# Side-chain replacements in a minibinder for a DUF4440 protein

Our target was the DUF4440 domain-containing protein from Calidithermus.

Target sequence: MSPKDAVLRAALERSAALVKGDREALERLLHPNFTYINAGGARMNLEEYLQTYVSLGDMRWEQQELDQVQIEFYGDTAVLTARLHDRATHQGRVFEAYFQTTQVYVHTPQGWRCVAAQTTQAPQE

Starting binder sequence: MLEKLFKKVKKSDPLGLMMVIQDLIIEIKEEIRKKSGDDDDDDEELEEIAEIIYKAANKMNYSELKELVIILAELLEKLK

A model of the two together, with the target as the first chain:
């Protein structure tokens, strides 16, 4: 498997774990030192991220799709950029949004893990 | 301004803000129902108004969504 395919798989598995609410998968796919900045500018560490989007969230993700994926390598670090198409349900109502994201992956003995990510709002369709 | 709402808004991304907006709309409709009694025609009109708000909010950027949250929170306080 190419390094690009491995990083892409890690990103897709991260999105799938989020949709499933699979905290254990996210803990494997995210680096212990993970830092996230959401599209509202809130900065979070790994535990805060998991609490916000998995444990305490009242959002049920139906979908997080990536397209326009670009991956560049700098040694054992990869920078992925992509557009996200998110769909989530809250109290019976479906919400959709598009985001642009930058995700930084590092190669570890356990595989490629996301160590940093930042998301911003994209033009909505 | 509710302290719980402010803390949630501060941590929210745009999807989170849309969900706060939904929660506020639900509470606003409930307060209006309390004041209107058992008028079923008012319920359908409230749902149509809510859908207009959701459609507008879906096109808003982060800053506009925050302002809408504040407006709806203020409206809810005045209804109570």
């Amino acid at each position: 498997m190419s390094p690009k395919d491995a990083v892409l798989r890690a990103a897709l598995e991260r999105s799938a774990a989020l949709v499933k609410g699979d905290r254990e998968a996210l803990e494997r796919l995210l680096h212990p030192n993970f830092t996230y900045i959401n599209a509202g500018g809130a900065r979070m560490n790994l535990e805060e991220y998991l609490q916000t989007y998995v444990s305490l969230g009242d959002m049920r993700w139906e979908q997080q799709e990536l397209d326009q994926v670009q991956i560049e390598f700098y040694g054992d670090t990869a920078v992925l950029t992509a557009r996200l198409h998110d769909r989530a349900t809250h109290q019976g109502r479906v919400f959709e949004a598009y985001f642009q994201t930058t995700q930084v992956y590092v190669h570890t003995p356990q595989g490629w893990r996301c160590v940093a990510a930042q998301t911003t709002q994209a033009p909505q369709e | 301004m509710l302290e719980k709402l402010f803390k949630k808004v501060k941590k929210s991304d745009p999807l989170g803000l849309m969900m706060v907006i939904q929660d506020l709309i639900i509470e606003i409709k409930e307060e209006i129902r309390k004041k209107s009694g058992d008028d079923d025609d008012d319920d359908e009109e409230l749902e149509e108004i809510a859908e207009i708000i959701y459609k507008a909010a879906n096109k808003m950027n982060y800053s506009e969504l925050k302002e809408l949250v504040i407006i709806l929170a203020e409206l809810l306080e005045k209804l109570k």

Every structure and every shift in binding described here was computed, and none was checked by experiment.

## K to V at position 66

The first design replaced K with V at binder position 66, and it ranked better than the start. Neither side chain, in helix 4, kept a steady hold on the target, so the contacts did not explain the gain. This became the working design.

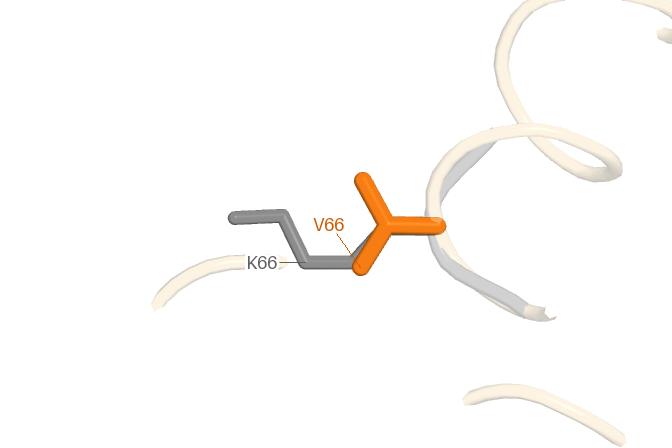
K to V at position 66, with the old side chain gray and the new one orange; target residues, blue in other close-ups, are too distant to appear. Dashes in these pictures mark polar contacts in a single prediction; only those that persist from model to model count as bonds in the text.

## S to A at position 12, D to L at 13, M to F at 18

Next came S to A at position 12, D to L at 13 and M to F at 18, and predicted affinity fell sharply. The binder's loop residue D13 had hydrogen-bonded to target Y53, which a leucine side chain cannot do, while its M18 had rested against target F95. The new binder could not be placed reliably, and no single replacement could be blamed.

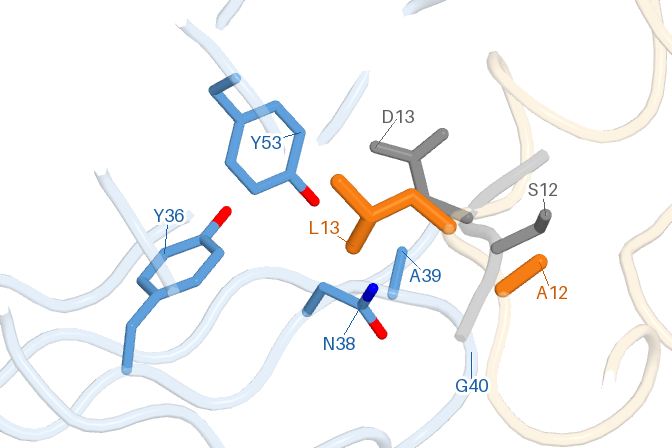
D to L at position 13 and S to A at 12, overlaid on the earlier pose beside target N38, A39 and Y53.

## M to E at position 19, Y to E at 54, N to R at 58

With M to E at position 19, Y to E at 54 and N to R at 58, the binder scored far below the working design. Its M19 had lain against target M59, H90 and F95, and its Y54 against target R93. Putting charges into those packed sites may have been costly, but the new pose was too uncertain to tell.

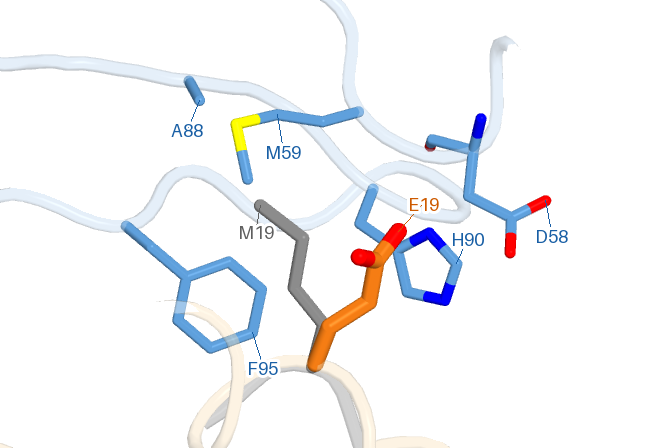
M to E at position 19, overlaid on the earlier pose near target M59, H90 and F95.

## S to N at position 12

S to N at position 12 made the design far less likely to bind, by the model. Both side chains only grazed target N38 and G40. Elsewhere, though, binder K8 lost its salt bridge to target D58, and binder D13 its hydrogen bond to target Y53. Perhaps the larger residue shifted the loop.

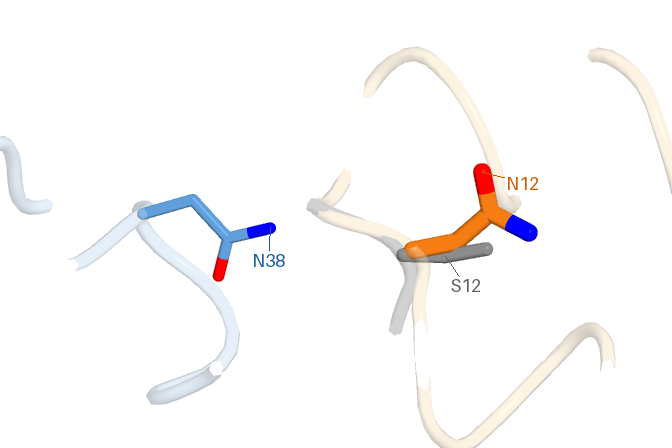
S to N at position 12, beside target N38.

## K to E at position 11, S to T at 12, E to L at 51

The combination of K to E at position 11, S to T at 12 and E to L at 51 ranked far worse. Binder K11 had made a backbone hydrogen bond to target N38, and binder E51 a salt bridge to target R93. Leucine could not supply that charge, but with no trustworthy pose, the three effects could not be separated.

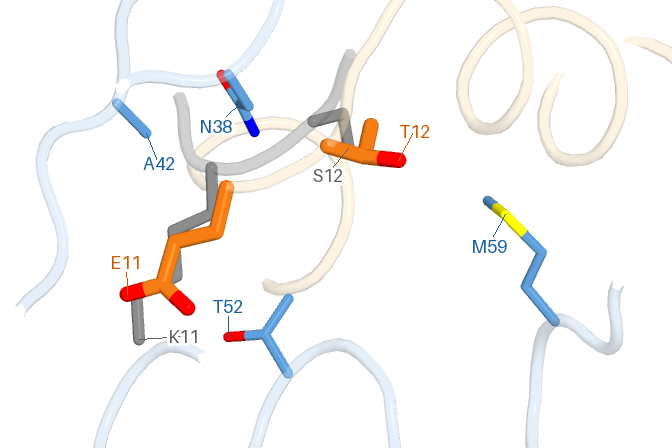
K to E at position 11 and S to T at 12, with target N38, A42, T52 and M59.

## D to E at position 13

After D to E at position 13, predicted affinity fell. Glutamate kept the hydrogen bond to target Y53, but leaned on that ring instead of target N38 and A39. The salt bridge from binder K8 to target D58 also disappeared. Since the charge was unchanged, one extra methylene was probably too much for this loop.

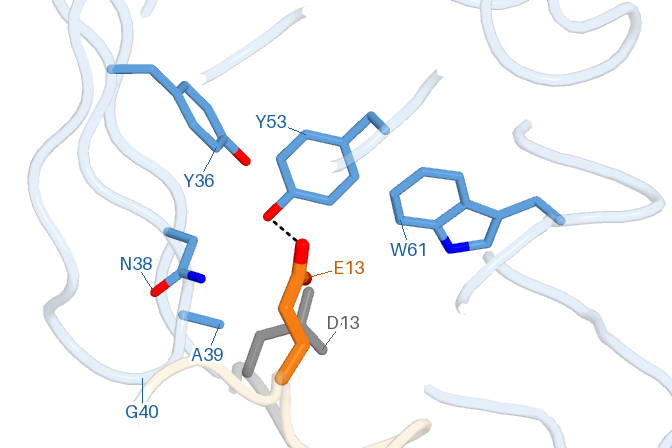
D to E at position 13, among target N38, A39, Y53 and W61.

## Q to I at position 22

The design carrying Q to I at position 22 was superior by the score. In helix 2, glutamine had hydrogen-bonded to the backbone of target H90 and Q91. Isoleucine gave up those bonds and nestled against target H90, Q91, R93 and F95. Target Q91 also lost a hydrogen bond from binder D23 but gained contact with binder I26. Nonpolar packing apparently outweighed the lost bonds, and the working design now held V66 and I22.

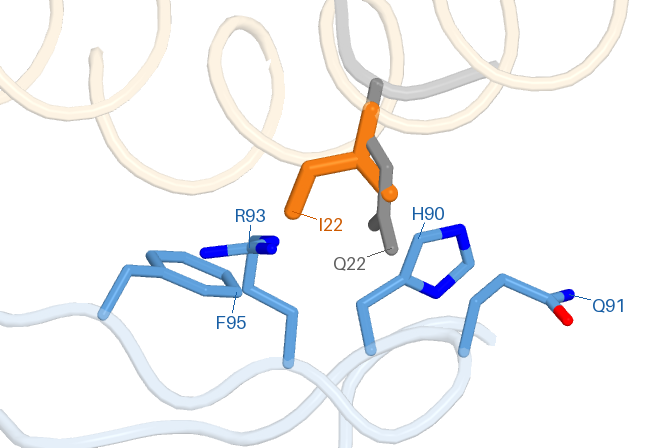
Q to I at position 22, facing target H90, Q91, R93 and F95.

## Y to H at position 54

Y to H at position 54 scored far below the new working design. Histidine, in helix 3, kept tyrosine's contact with target R93, reached target F95 and hydrogen-bonded to the backbone of target V94. Binder E47 and N58 gained contacts too. But binder L15 came away from target W61 and F95, suggesting that its hydrophobic packing was worth more than all those additions.

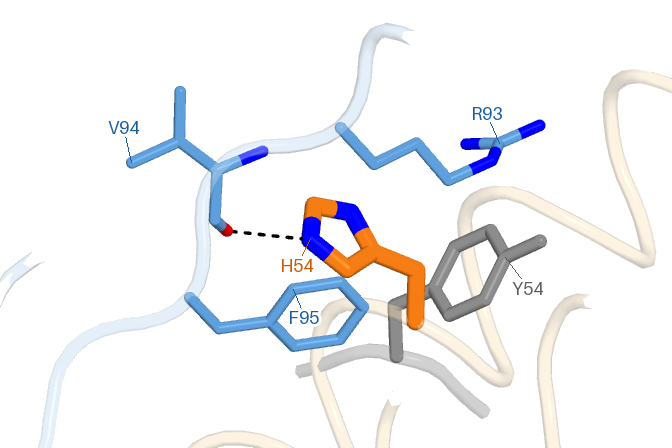
Y to H at position 54, with target R93, V94 and F95.

## E to R at position 51

Then came E to R at position 51, which ranked worse. Glutamate had reached from helix 3 to form a salt bridge with target R93, whereas arginine found no lasting partner. The likely cost was trading an attraction for two positive charges near each other.

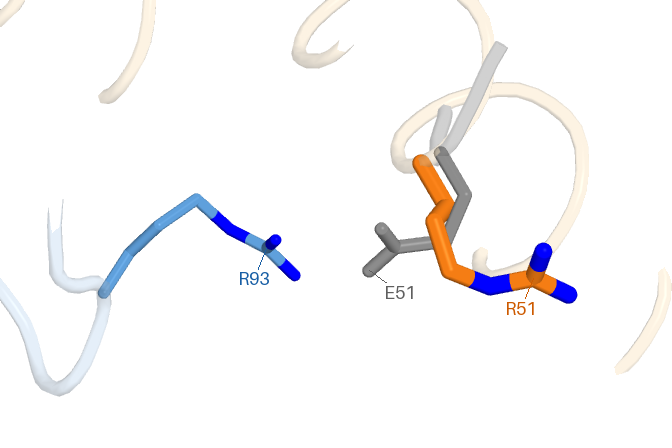
E to R at position 51, near target R93.

## I to N at position 22

With I to N at position 22, binding became less likely, by the model. Asparagine hydrogen-bonded to the backbone of target H90 and still touched R93 and F95, but lacked isoleucine's packing against H90 and Q91. Binder M19 also slipped off target D58. Again, this site seemed to prefer nonpolar bulk to an amide.

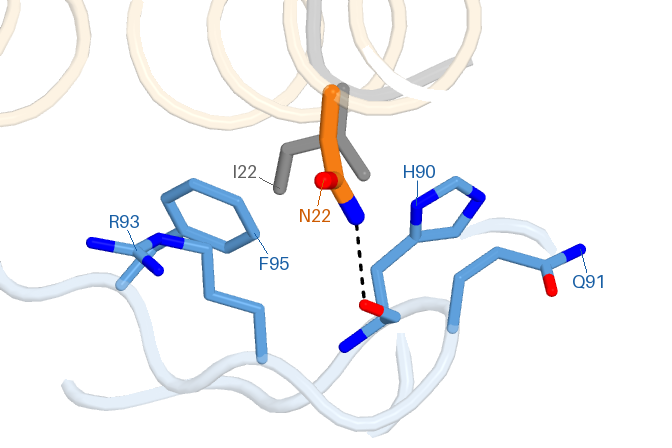
I to N at position 22, facing target H90, Q91, R93 and F95.

## L to K at position 15

L to K at position 15 sent predicted affinity steeply down. Consider where that helix 2 leucine had sat: among target M59, W61, D86, F95, A97 and F99, a largely hydrophobic pocket. Burying a charge there was probably expensive even with D86 nearby, although no dependable pose emerged to confirm it.

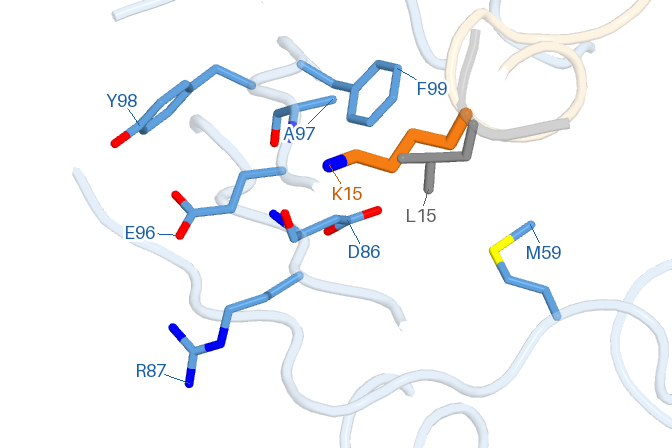
L to K at position 15, overlaid on the earlier pose near target M59, D86, A97 and F99.

## D to N at position 13, L to I at 15, N to L at 58

Together, D to N at position 13, L to I at 15 and N to L at 58 proved far inferior by the score. Binder N58 had hardly met the target, whereas D13 and L15 had been closely engaged. Losing the aspartate's charge or altering the leucine's branching might have spoiled the fit, but neither was tested alone, and the pose was uncertain.

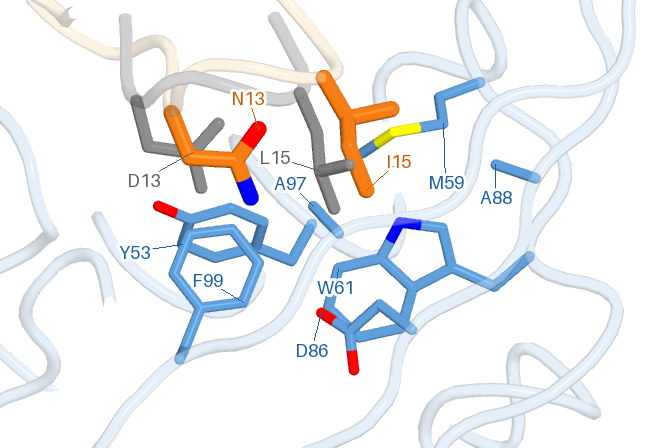
L to I at position 15 and D to N at 13, with target Y53, M59, W61 and F99.

## K to R at position 8, P to R at 14, N to L at 61

A design with K to R at position 8, P to R at 14 and N to L at 61 ranked far worse. Binder K8 and N61 had made only glancing contacts, but P14, at the start of helix 2, had fitted against target A39, F99 and Q121. A long, charged arginine may have suited that spot poorly, though with three replacements and no reliable pose, this remained a guess.

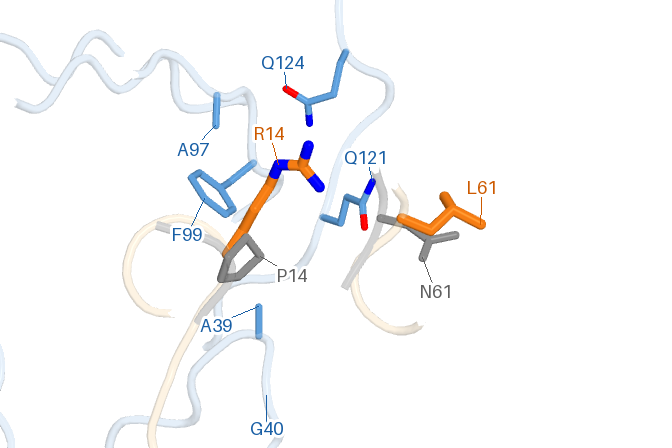
P to R at position 14 and N to L at 61, with target A39, F99 and Q121.

## K to R at position 10, D to Y at 23, N to F at 61

Following K to R at position 10, D to Y at 23 and N to F at 61, predicted affinity fell a long way. Binder R10 only brushed the target, and binder F61 settled against target Q121. Tyrosine lost the aspartate's hydrogen bond to target H90, while binder L15, M19 and I22 each lost some packing. Helix 2 may have loosened, though the cause was not isolated.

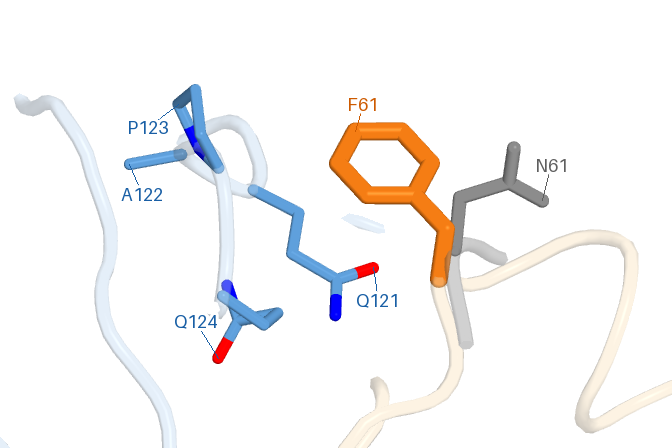
N to F at position 61, beside target Q121, A122, P123 and Q124.

## G to Q at position 16, Y to L at 62, E to Q at 64

The combination of G to Q at position 16, Y to L at 62 and E to Q at 64 scored above the working design. Where glycine had skimmed target M59, binder Q16 also skimmed target N38, T52 and Y53. Binder L62 kept the backbone hydrogen bond to target Q121 but lost tyrosine's contact with target G40, and position 64 stayed disengaged. These differences did not clearly explain the gain. All three replacements were carried forward.

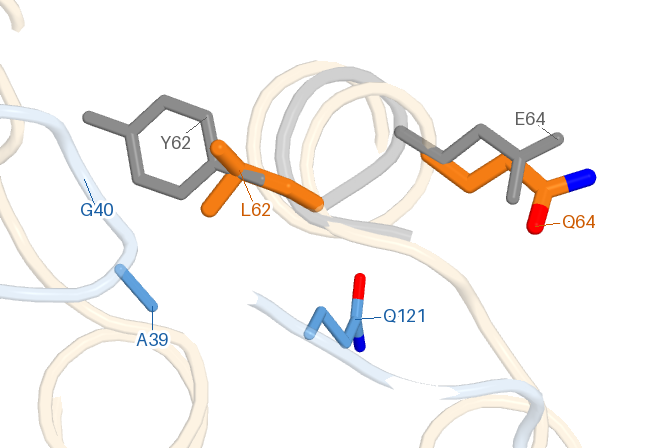
Y to L at position 62 and E to Q at 64, with target A39, G40 and Q121.

## S to M at position 12

S to M at position 12 ranked far worse than the updated working design. Like serine, methionine made only faint contact with target N38 and G40. Yet binder L15 lost target M59 and A97, and binder M19 lost target D58. As with asparagine, extra bulk in this loop seemed to disturb the neighbors.

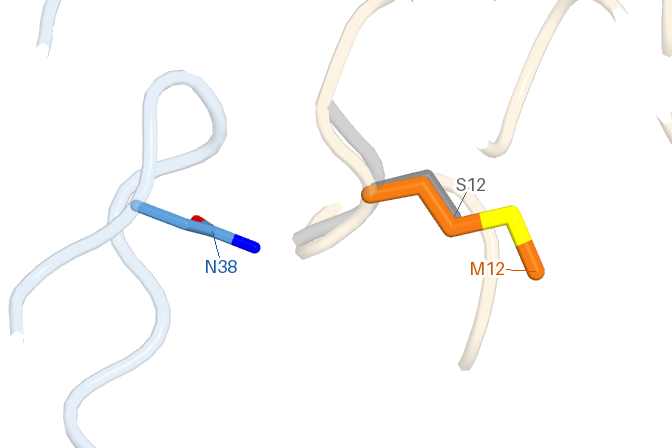
S to M at position 12, beside target N38.

## The overall best design and what the target wanted

The best design combined G to Q at position 16, Q to I at 22, Y to L at 62, E to Q at 64 and K to V at 66. It ranked far better than the start, with a confidently predicted interface.

Final binder sequence: MLEKLFKKVKKSDPLQLMMVIIDLIIEIKEEIRKKSGDDDDDDEELEEIAEIIYKAANKMNLSQLVELVIILAELLEKLK

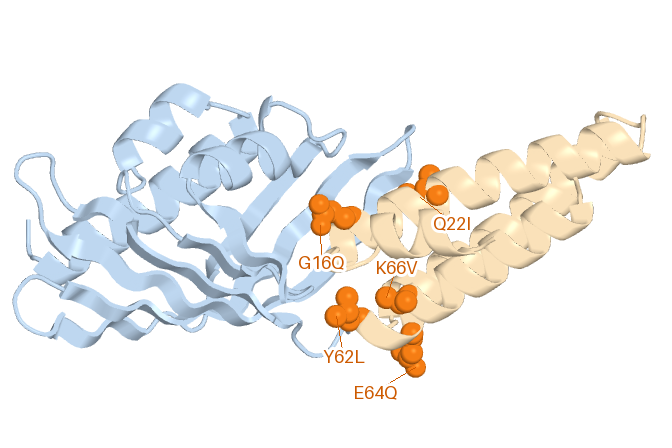
The final complex, with the target pale blue, the binder pale orange and the replaced side chains as orange spheres.

So what did the predictions favor? Above all, they favored a hydrophobic face on binder helix 2: L15 in the pocket lined by target M59, W61, F95 and F99, flanked by binder P14, M18 and M19, with a nonpolar I22 against target H90, Q91, R93 and F95.

Around that face, they favored acidic binder residues with specific partners: a short D13 for target Y53, D23 for target H90 and E51 for target R93. The best binder also kept tyrosine at 54, a small serine at 12, and backbone hydrogen bonds from position 11 to target N38 and from 60 and 62 to target Q121.

The predictions argued against bulk at binder position 12, extra length at 13 and positive charge at 15 or 51. They also warned against collecting new polar contacts at the expense of the packing around binder L15 and I22.